# An antibody Fv against CheW

The target was the CheW protein from Bacillota.

Target sequence: MSVQLVVFALGTDEYGIDISTINGILRAKKFKIQSLPDTDKSIEGIINLRGQINYIFNLRTKFNLVKKEFLEESKFIMLNVNGSTTGCIVDEVTDIVKLDDQDIQLAPEFINTCSSSYITGIGKLEDRMIIILDPQKIFAKEINLIE

Starting heavy (HC) and light (LC) variable domains, each numbered sequentially: VH: QVQLQQSGPGLVKPSGTLSLTCAVSGASSSGNYTDSWVRQSPGRGLEWIGGISSSGTTNYSPSLKSRVTMSVDQPKNQFSLHLTSVTAADTAVYYCARGNVPIVYWGQGTLVTVSS VL: DIQLTQSPSSLSVSVGDRVTITCRASQAIDDFFAWYQQKPGKAPKLLLYAIDIRQSGVPSRFSGSGSGTDFTLTISSLQPEDFATYYCQHDYELIFFGGGTKVEIK

Predicted structure:
Amino acid sequence: MSVQLVVFALGTDEYGIDISTINGILRAKKFKIQSLPDTDKSIEGIINLRGQINYIFNLRTKFNLVKKEFLEESKFIMLNVNGSTTGCIVDEVTDIVKLDDQDIQLAPEFINTCSSSYITGIGKLEDRMIIILDPQKIFAKEINLIE
Amino acid sequence: QVQLQQSGPGLVKPSGTLSLTCAVSGASSSGNYTDSWVRQSPGRGLEWIGGISSSGTTNYSPSLKSRVTMSVDQPKNQFSLHLTSVTAADTAVYYCARGNVPIVYWGQGTLVTVSS
Amino acid sequence: DIQLTQSPSSLSVSVGDRVTITCRASQAIDDFFAWYQQKPGKAPKLLLYAIDIRQSGVPSRFSGSGSGTDFTLTISSLQPEDFATYYCQHDYELIFFGGGTKVEIK
Repeated sequence: MSVQLVVFALGTDEYGIDISTINGILRAKKFKIQSLPDTDKSIEGIINLRGQINYIFNLRTKFNLVKKEFLEESKFIMLNVNGSTTGCIVDEVTDIVKLDDQDIQLAPEFINTCSSSYITGIGKLEDRMIIILDPQKIFAKEINLIE
Repeated sequence: QVQLQQSGPGLVKPSGTLSLTCAVSGASSSGNYTDSWVRQSPGRGLEWIGGISSSGTTNYSPSLKSRVTMSVDQPKNQFSLHLTSVTAADTAVYYCARGNVPIVYWGQGTLVTVSS
Repeated sequence: DIQLTQSPSSLSVSVGDRVTITCRASQAIDDFFAWYQQKPGKAPKLLLYAIDIRQSGVPSRFSGSGSGTDFTLTISSLQPEDFATYYCQHDYELIFFGGGTKVEIK
């Protein structure tokens, strides 16, 4: 079994999401993110995409990483989670990689017993390690709160 | 190792129905994805026919909408195209695909000829 | 109803040349945009997506740019394997392809 991942950066760490589950990728600088009062702190705000409201999540906040200003190369990765269209802002989309089963080490048991159940495995590509994420699980809790 | 394998007849009579099936292997059948059919007439460009989500929601090209039906068999990881009332103008190479923008995986192509 | 117009429709060029292909949308569009390469007898192959992000295995000589209505694909120094037809694509509820640009050996 093989998968193609969109690889993105948060700081120096790389993460991957199966490209077939992504609705699209947008240059964040082309949008104004409107902040929402009194909402979950992982929600960066909303954008108007094609006349529709889309929530934008901040993965740094979700992963308890140091919050950084948006970069010129920042991107929105747009997803469909349980019928809801959402996006997340990332520091950079670096490339698309193809990984086979032998390139993927399944998530260790201790991760599966932690609150980070959205990590499915670690992809290995030369000297790169890519944390593979399940997009249906990353924002499931937050999507339920909004609805 | 993701592969889209097309099957279906390569010759269809005028006024008949063009029917093709695409089997997806090496990828999960769970989650949200979009599958589509694209065709290319000899010596011409690519034409999107329609798309179907993993949940069965369809969206068809307006020029073909009245003649197109698509379906998904999610347990078998398969999706199908039916195009009715075909004419010589429907002669083309037909591709199944997975993805949207971008379309990431393409089938091998099936030349379908509409001839009496 | 969005139409994508590619220009030129064909090019006759030499190895080493810089190639620029233009895709123009009939109205302003967003970054749900991709470029494909197709060689005779084969299915199209993803080249670039989201305007300027290269697919795995695509050489750095391929680059993309643009916004609004005007988008370009550039091959900085054409190689023998780059002779092919190139298509742009946009998705706005429906998928739209450009008419294609055939790059041929001079």

All structures and effects described here are computed predictions, and none has been checked by experiment.

## 1. LC F32→E

LC F32, in CDR-L1, lay against CheW G24, L26, R50 and M78. Glutamate in its place was predicted to destabilize the complex severely, and no reliable binding mode emerged. Although R50 offered a countercharge, the patch is largely nonpolar and probably could not accommodate a carboxylate in place of a ring.

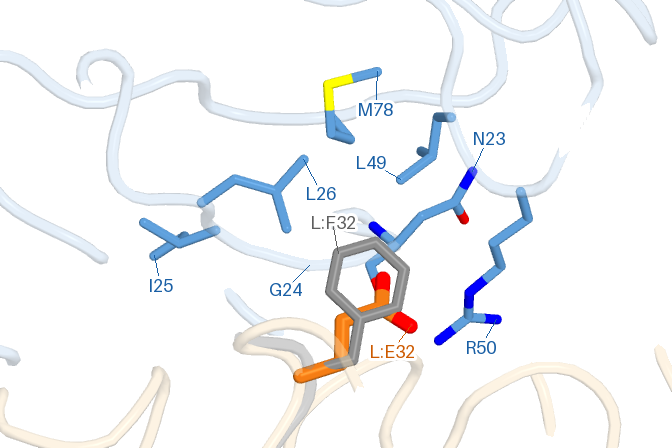
LC F32→E overlaid on the earlier pose near CheW G24, L26, R50 and M78, with the old side chain gray, the new one orange and target residues blue. Each close-up shows one of several predicted models, with close polar atoms joined by dashes; only those that persist from model to model count as bonds in the text.

## 2. LC D30→Q/D31→V/Y49→I

In CDR-L1, LC D30 formed a salt bridge with CheW R50, while LC D31 touched L26 and held R27 through a salt bridge and a hydrogen bond to its backbone. Framework residue LC Y49 covered CheW I25 and I96.

A large destabilization was predicted. LC Q30 now met CheW K30 and F31, LC V31 kept only L26, and LC I49 only I96. LC F32 also lost CheW L26, R50 and M78. A new salt bridge from LC D91 to CheW R50 apparently could not offset these combined losses.

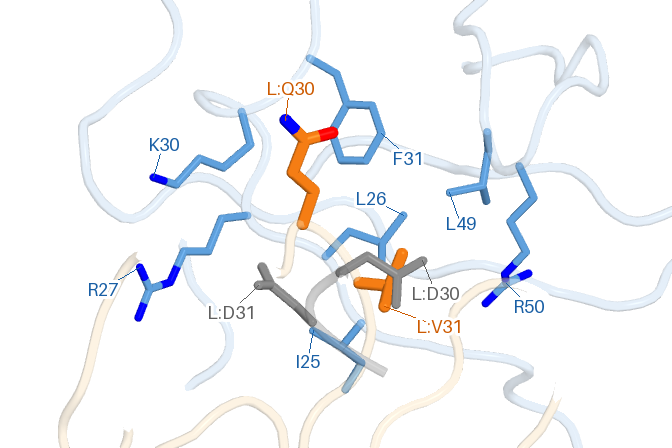
LC D30→Q/D31→V near CheW L26, R27, K30, F31 and R50.

## 3. HC V101→R

HC V101, in CDR-H3, only grazed CheW N23 and G24. Arginine was predicted to stabilize the complex, and this variant became the baseline. It rested against both residues and hydrogen-bonded to the N23 backbone, while LC F32 gained CheW L49. The closer fit may have outweighed the cost of placing a positive charge near CheW R50.

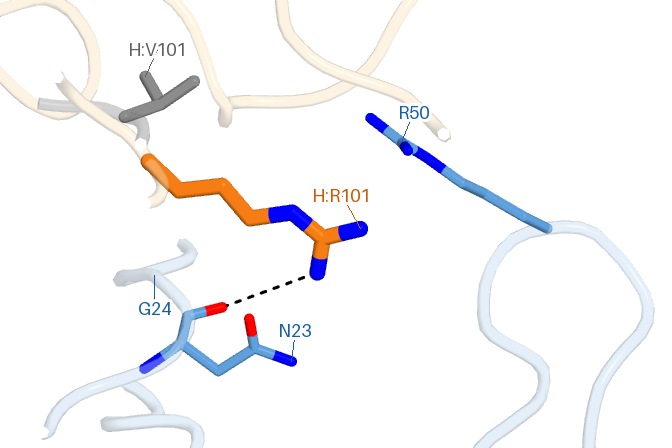
HC V101→R beside CheW N23, G24 and R50.

## 4. LC D91→Y

LC D91, in CDR-L3, hydrogen-bonded to CheW R50 through its own backbone. With tyrosine here, predicted stability fell sharply. The bond disappeared, and the ring found no lasting partner. A bulky side chain may have displaced the loop, showing how even a backbone contact can depend on residue identity.

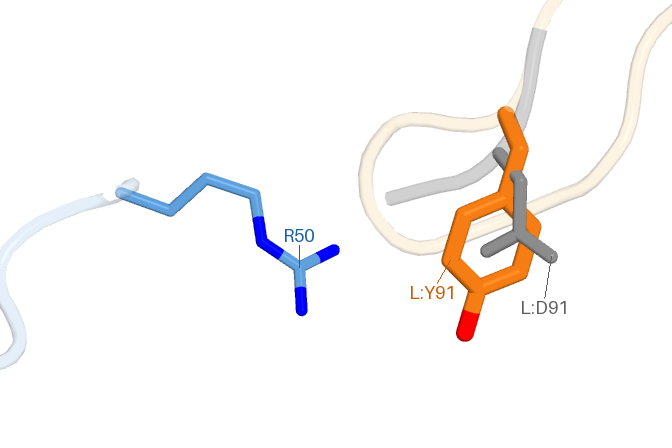
LC D91→Y near CheW R50.

## 5. LC I53→L/Q55→N/L94→G

In CDR-L2, LC I53 touched CheW I25, V93 and I96, and LC Q55 hydrogen-bonded to CheW Q4. LC L94, in CDR-L3, had no persistent contact.

Together the mutations were predicted to stabilize the complex, and all were carried forward. LC L53 retained CheW I25 and V93, LC N55 merely brushed Q4 and I96, and LC G94 remained unengaged. These contacts do not explain the gain.

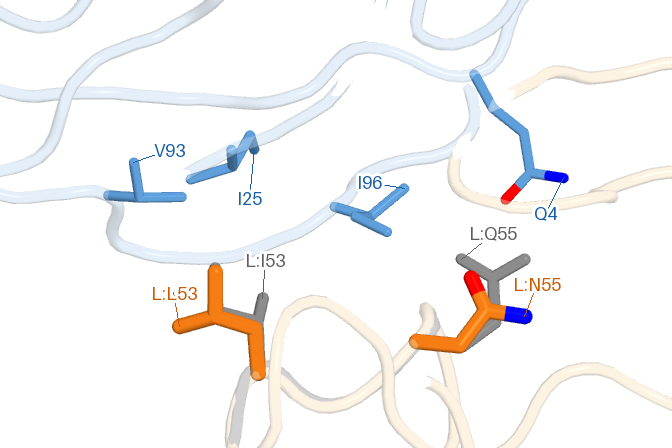
LC I53→L/Q55→N beside CheW Q4, I25, V93 and I96.

## 6. HC S28→A/LC F32→Y/LC D91→N

HC S28, in CDR-H1, had no regular partner. LC F32 contacted CheW G24, L26, L49 and R50, and the LC D91 backbone bonded to R50.

Predicted stability was essentially unchanged, so the baseline stood. HC A28 made no lasting contact, LC Y32 kept the ring's partners except CheW L49, and LC N91 preserved the backbone bond. This suggests that an aromatic ring mattered at LC 32, and compact shape more than charge at LC 91.

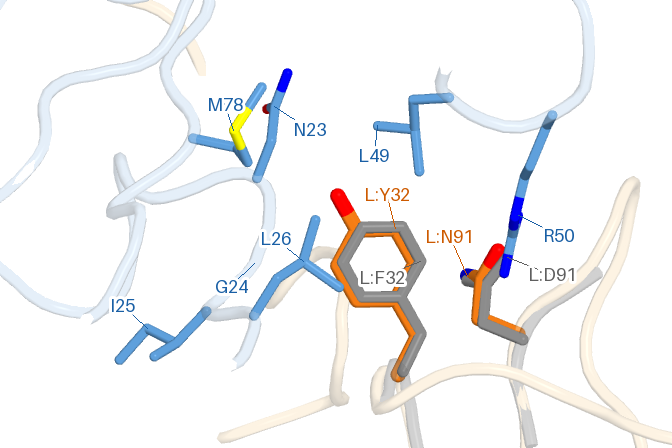
LC F32→Y/D91→N near CheW G24, L26, L49 and R50.

## 7. HC D35→L/HC R101→G/LC Y92→D

HC D35, in CDR-H1, did not engage the target. HC R101 lay against CheW N23 and G24, close to the like charge of R50, and LC Y92 in CDR-L3 leaned on that same R50.

The combination was predicted to stabilize the complex and became the new baseline. LC D92 added a salt bridge to CheW R50, HC G101 only skimmed I22 and N23, and HC L35 remained out of contact. LC F32 gained CheW N23 and M78 but lost L49. Removing a positive charge near R50 while supplying a negative one plausibly helped, though the contributions were not separated.

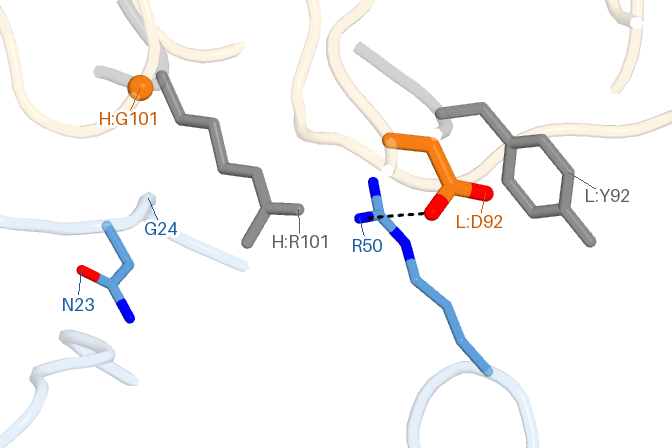
HC R101→G/LC Y92→D around CheW N23, G24 and R50.

## 8. HC S30→T

HC S30, in CDR-H1, made glancing contact with CheW T21 and D134. Threonine had no appreciable predicted effect and was not retained. It had no consistent partner, and HC N100 traded its hydrogen bond to CheW N23 for simple contact. The position seemed too peripheral for an extra methyl group to matter.

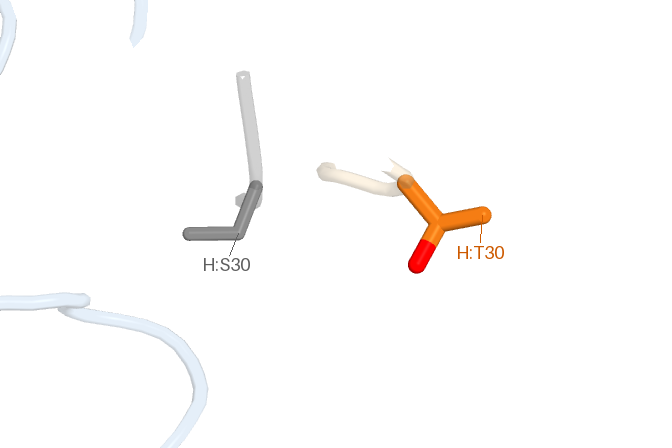
HC S30→T, with the old binder overlaid on the new pose and no CheW residue close enough to draw.

## 9. LC F32→E/N55→A/D92→F

LC F32 contacted CheW N23, G24, L26, R50 and M78. LC N55 lightly touched CheW Q4 and I96, and LC D92 formed a salt bridge with R50.

This variant was predicted to be strongly destabilizing and yielded no trustworthy pose. LC F32→E had been as damaging alone in variant 1, so the other mutations cannot be judged here.

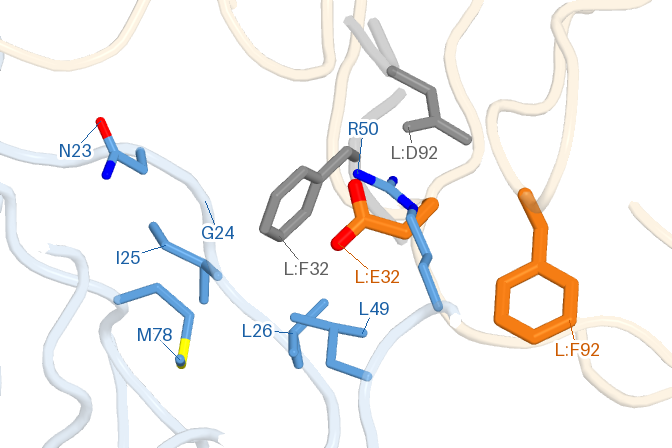
LC F32→E/D92→F near CheW N23, G24, L26, R50 and M78.

## 10. HC N32→L/HC G99→R/LC N55→Q

HC N32, in CDR-H1, hydrogen-bonded to both the backbone and side chain of CheW N80. HC G99, in CDR-H3, grazed CheW S20, while LC N55 brushed Q4 and I96.

The prediction was a less stable complex. HC L32 only skirted CheW N80, HC R99 found no firm partner, and LC Q55 just reached I96. HC N100 also lost its contact with CheW T21 and its bond to N23, and HC V104 lost I19. Leucine's inability to replace the amide's hydrogen bonds, a disturbed CDR-H3, or both could account for this.

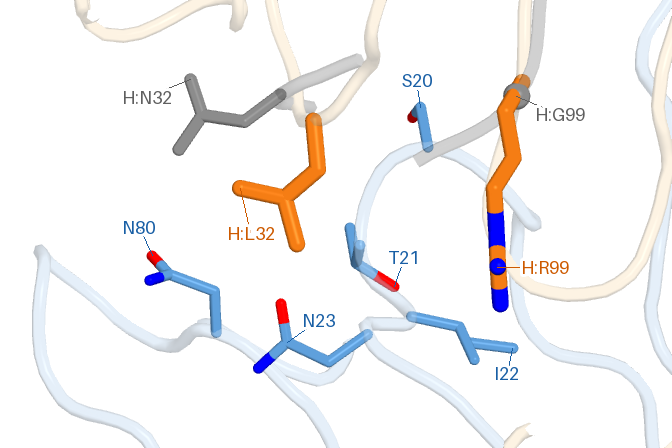
HC N32→L/G99→R near CheW S20, T21, N23 and N80, with the old binder overlaid on the new pose.

## 11. HC G101→S

HC G101 sat at the fringe of CheW I22 and N23. Serine was predicted to destabilize the complex. It nevertheless formed a backbone-to-backbone hydrogen bond with CheW G24, LC Y49 also bonded to the G24 backbone, and HC P102 gained I19. Only the contact between HC N100 and CheW T21 was lost. The contacts do not readily explain the result, although glycine may have allowed a more relaxed loop in this baseline.

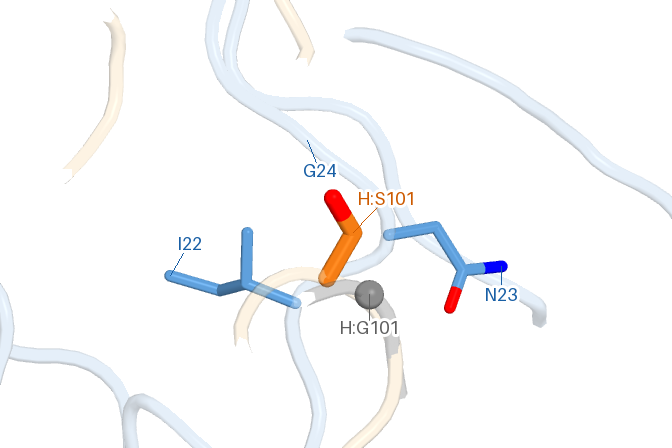
HC G101→S beside CheW I22, N23 and G24.

## 12. LC D31→L

LC D31 lay against CheW L26 and R27, pairing with the arginine's charge and hydrogen-bonding to its backbone. A major predicted destabilization followed the change to leucine, with no dependable pose. Leucine can make neither polar interaction, which suggests that these were central and that losing them also contributed to the result of variant 2.

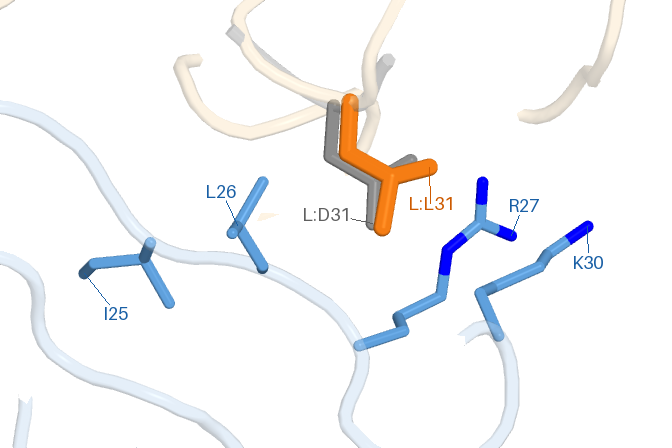
LC D31→L overlaid on the earlier pose near CheW L26 and R27.

## 13. HC S29→L

HC S29, in CDR-H1, had no sustained contact with CheW. Leucine left predicted stability about the same and was not adopted. It too stayed clear of the target, presumably leaving its added nonpolar surface unused. As in variant 8, HC N100 lost its hydrogen bond to CheW N23 at no evident cost.

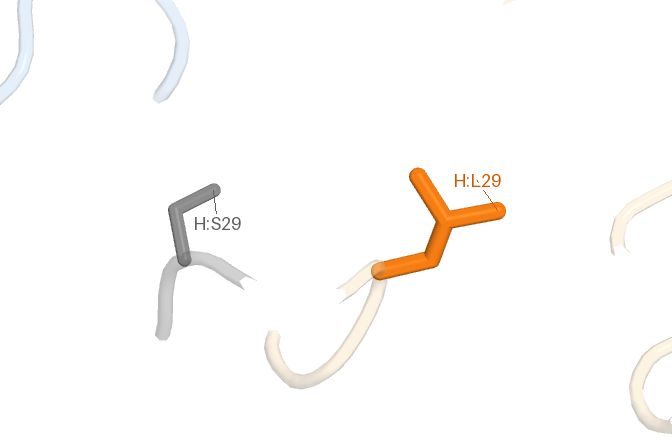
HC S29→L, with the old binder overlaid on the new pose and no CheW residue near enough to show.

## 14. HC L35→D

This mutation restored the starting residue at a position where leucine had no regular target contact. It was predicted to be neutral, and the baseline kept leucine. Aspartate did not engage CheW either, so the gain in variant 7 probably came from HC R101→G, LC Y92→D or both.

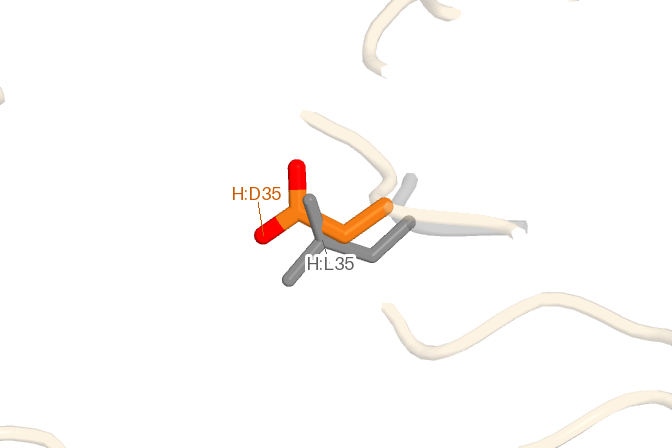
HC L35→D, with no CheW residue within drawing distance.

## 15. LC F32→E/L53→V/N55→Q

LC F32 rested against CheW N23, G24, L26, R50 and M78. LC L53 contacted CheW V93, D95 and I96, and LC N55 grazed Q4 and I96.

The complex was predicted to be greatly destabilized, and no credible pose was found. Every variant carrying LC F32→E behaved this way, so that mutation likely masked any effect of the CDR-L2 changes.

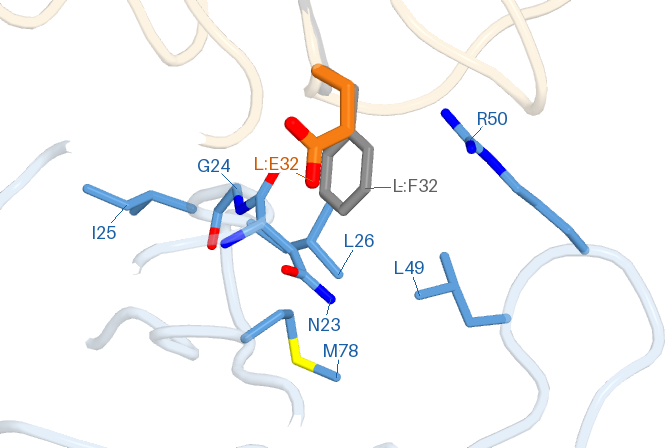
LC F32→E overlaid on the earlier pose near CheW N23, G24, L26, R50 and M78.

## The final design and what CheW favors

The best design was variant 7, which differed from the start by HC D35→L/V101→G and LC I53→L/Q55→N/Y92→D/L94→G. Its complex was predicted to be far more stable than the original, with a confidently modelled interface.

Final sequences: VH: QVQLQQSGPGLVKPSGTLSLTCAVSGASSSGNYTLSWVRQSPGRGLEWIGGISSSGTTNYSPSLKSRVTMSVDQPKNQFSLHLTSVTAADTAVYYCARGNGPIVYWGQGTLVTVSS VL: DIQLTQSPSSLSVSVGDRVTITCRASQAIDDFFAWYQQKPGKAPKLLLYAIDLRNSGVPSRFSGSGSGTDFTLTISSLQPEDFATYYCQHDDEGIFFGGGTKVEIK

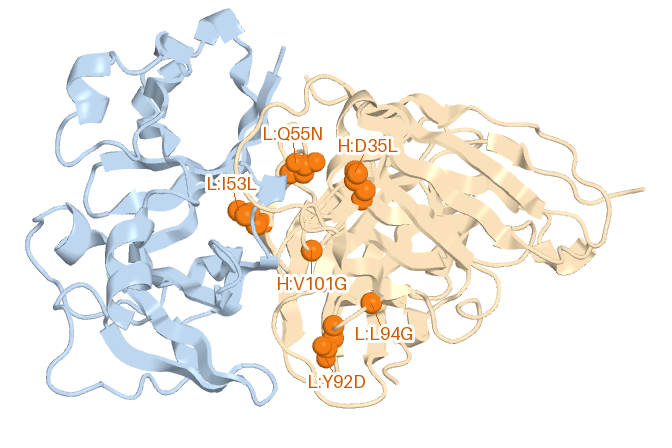
The whole final complex, with CheW pale blue, the binder pale orange and side chains that differ from the start shown as orange spheres.

The predictions favor an interface carried mainly by the light chain, with an aromatic ring at LC 32 over CheW G24, L26 and M78 and an aspartate at LC 31 to engage R27. Around CheW R50 they favor aspartates at LC 30 and 92, although neither was tested alone, and a compact aspartate or asparagine at LC 91. LC Y49, A50 and L53 supplied nonpolar cover across CheW I25, V93 and I96.

On the heavy chain, the favored design kept an amide at HC 32 for CheW N80, N100 along CheW S20, T21 and N23, and V104 against I19. Glycine was preferred to serine at HC 101, while the changes tried at HC 28–30 and 35 mattered little.

The predictions argue most strongly against glutamate at LC 32, a nonpolar residue at LC 31 and a bulky ring at LC 91.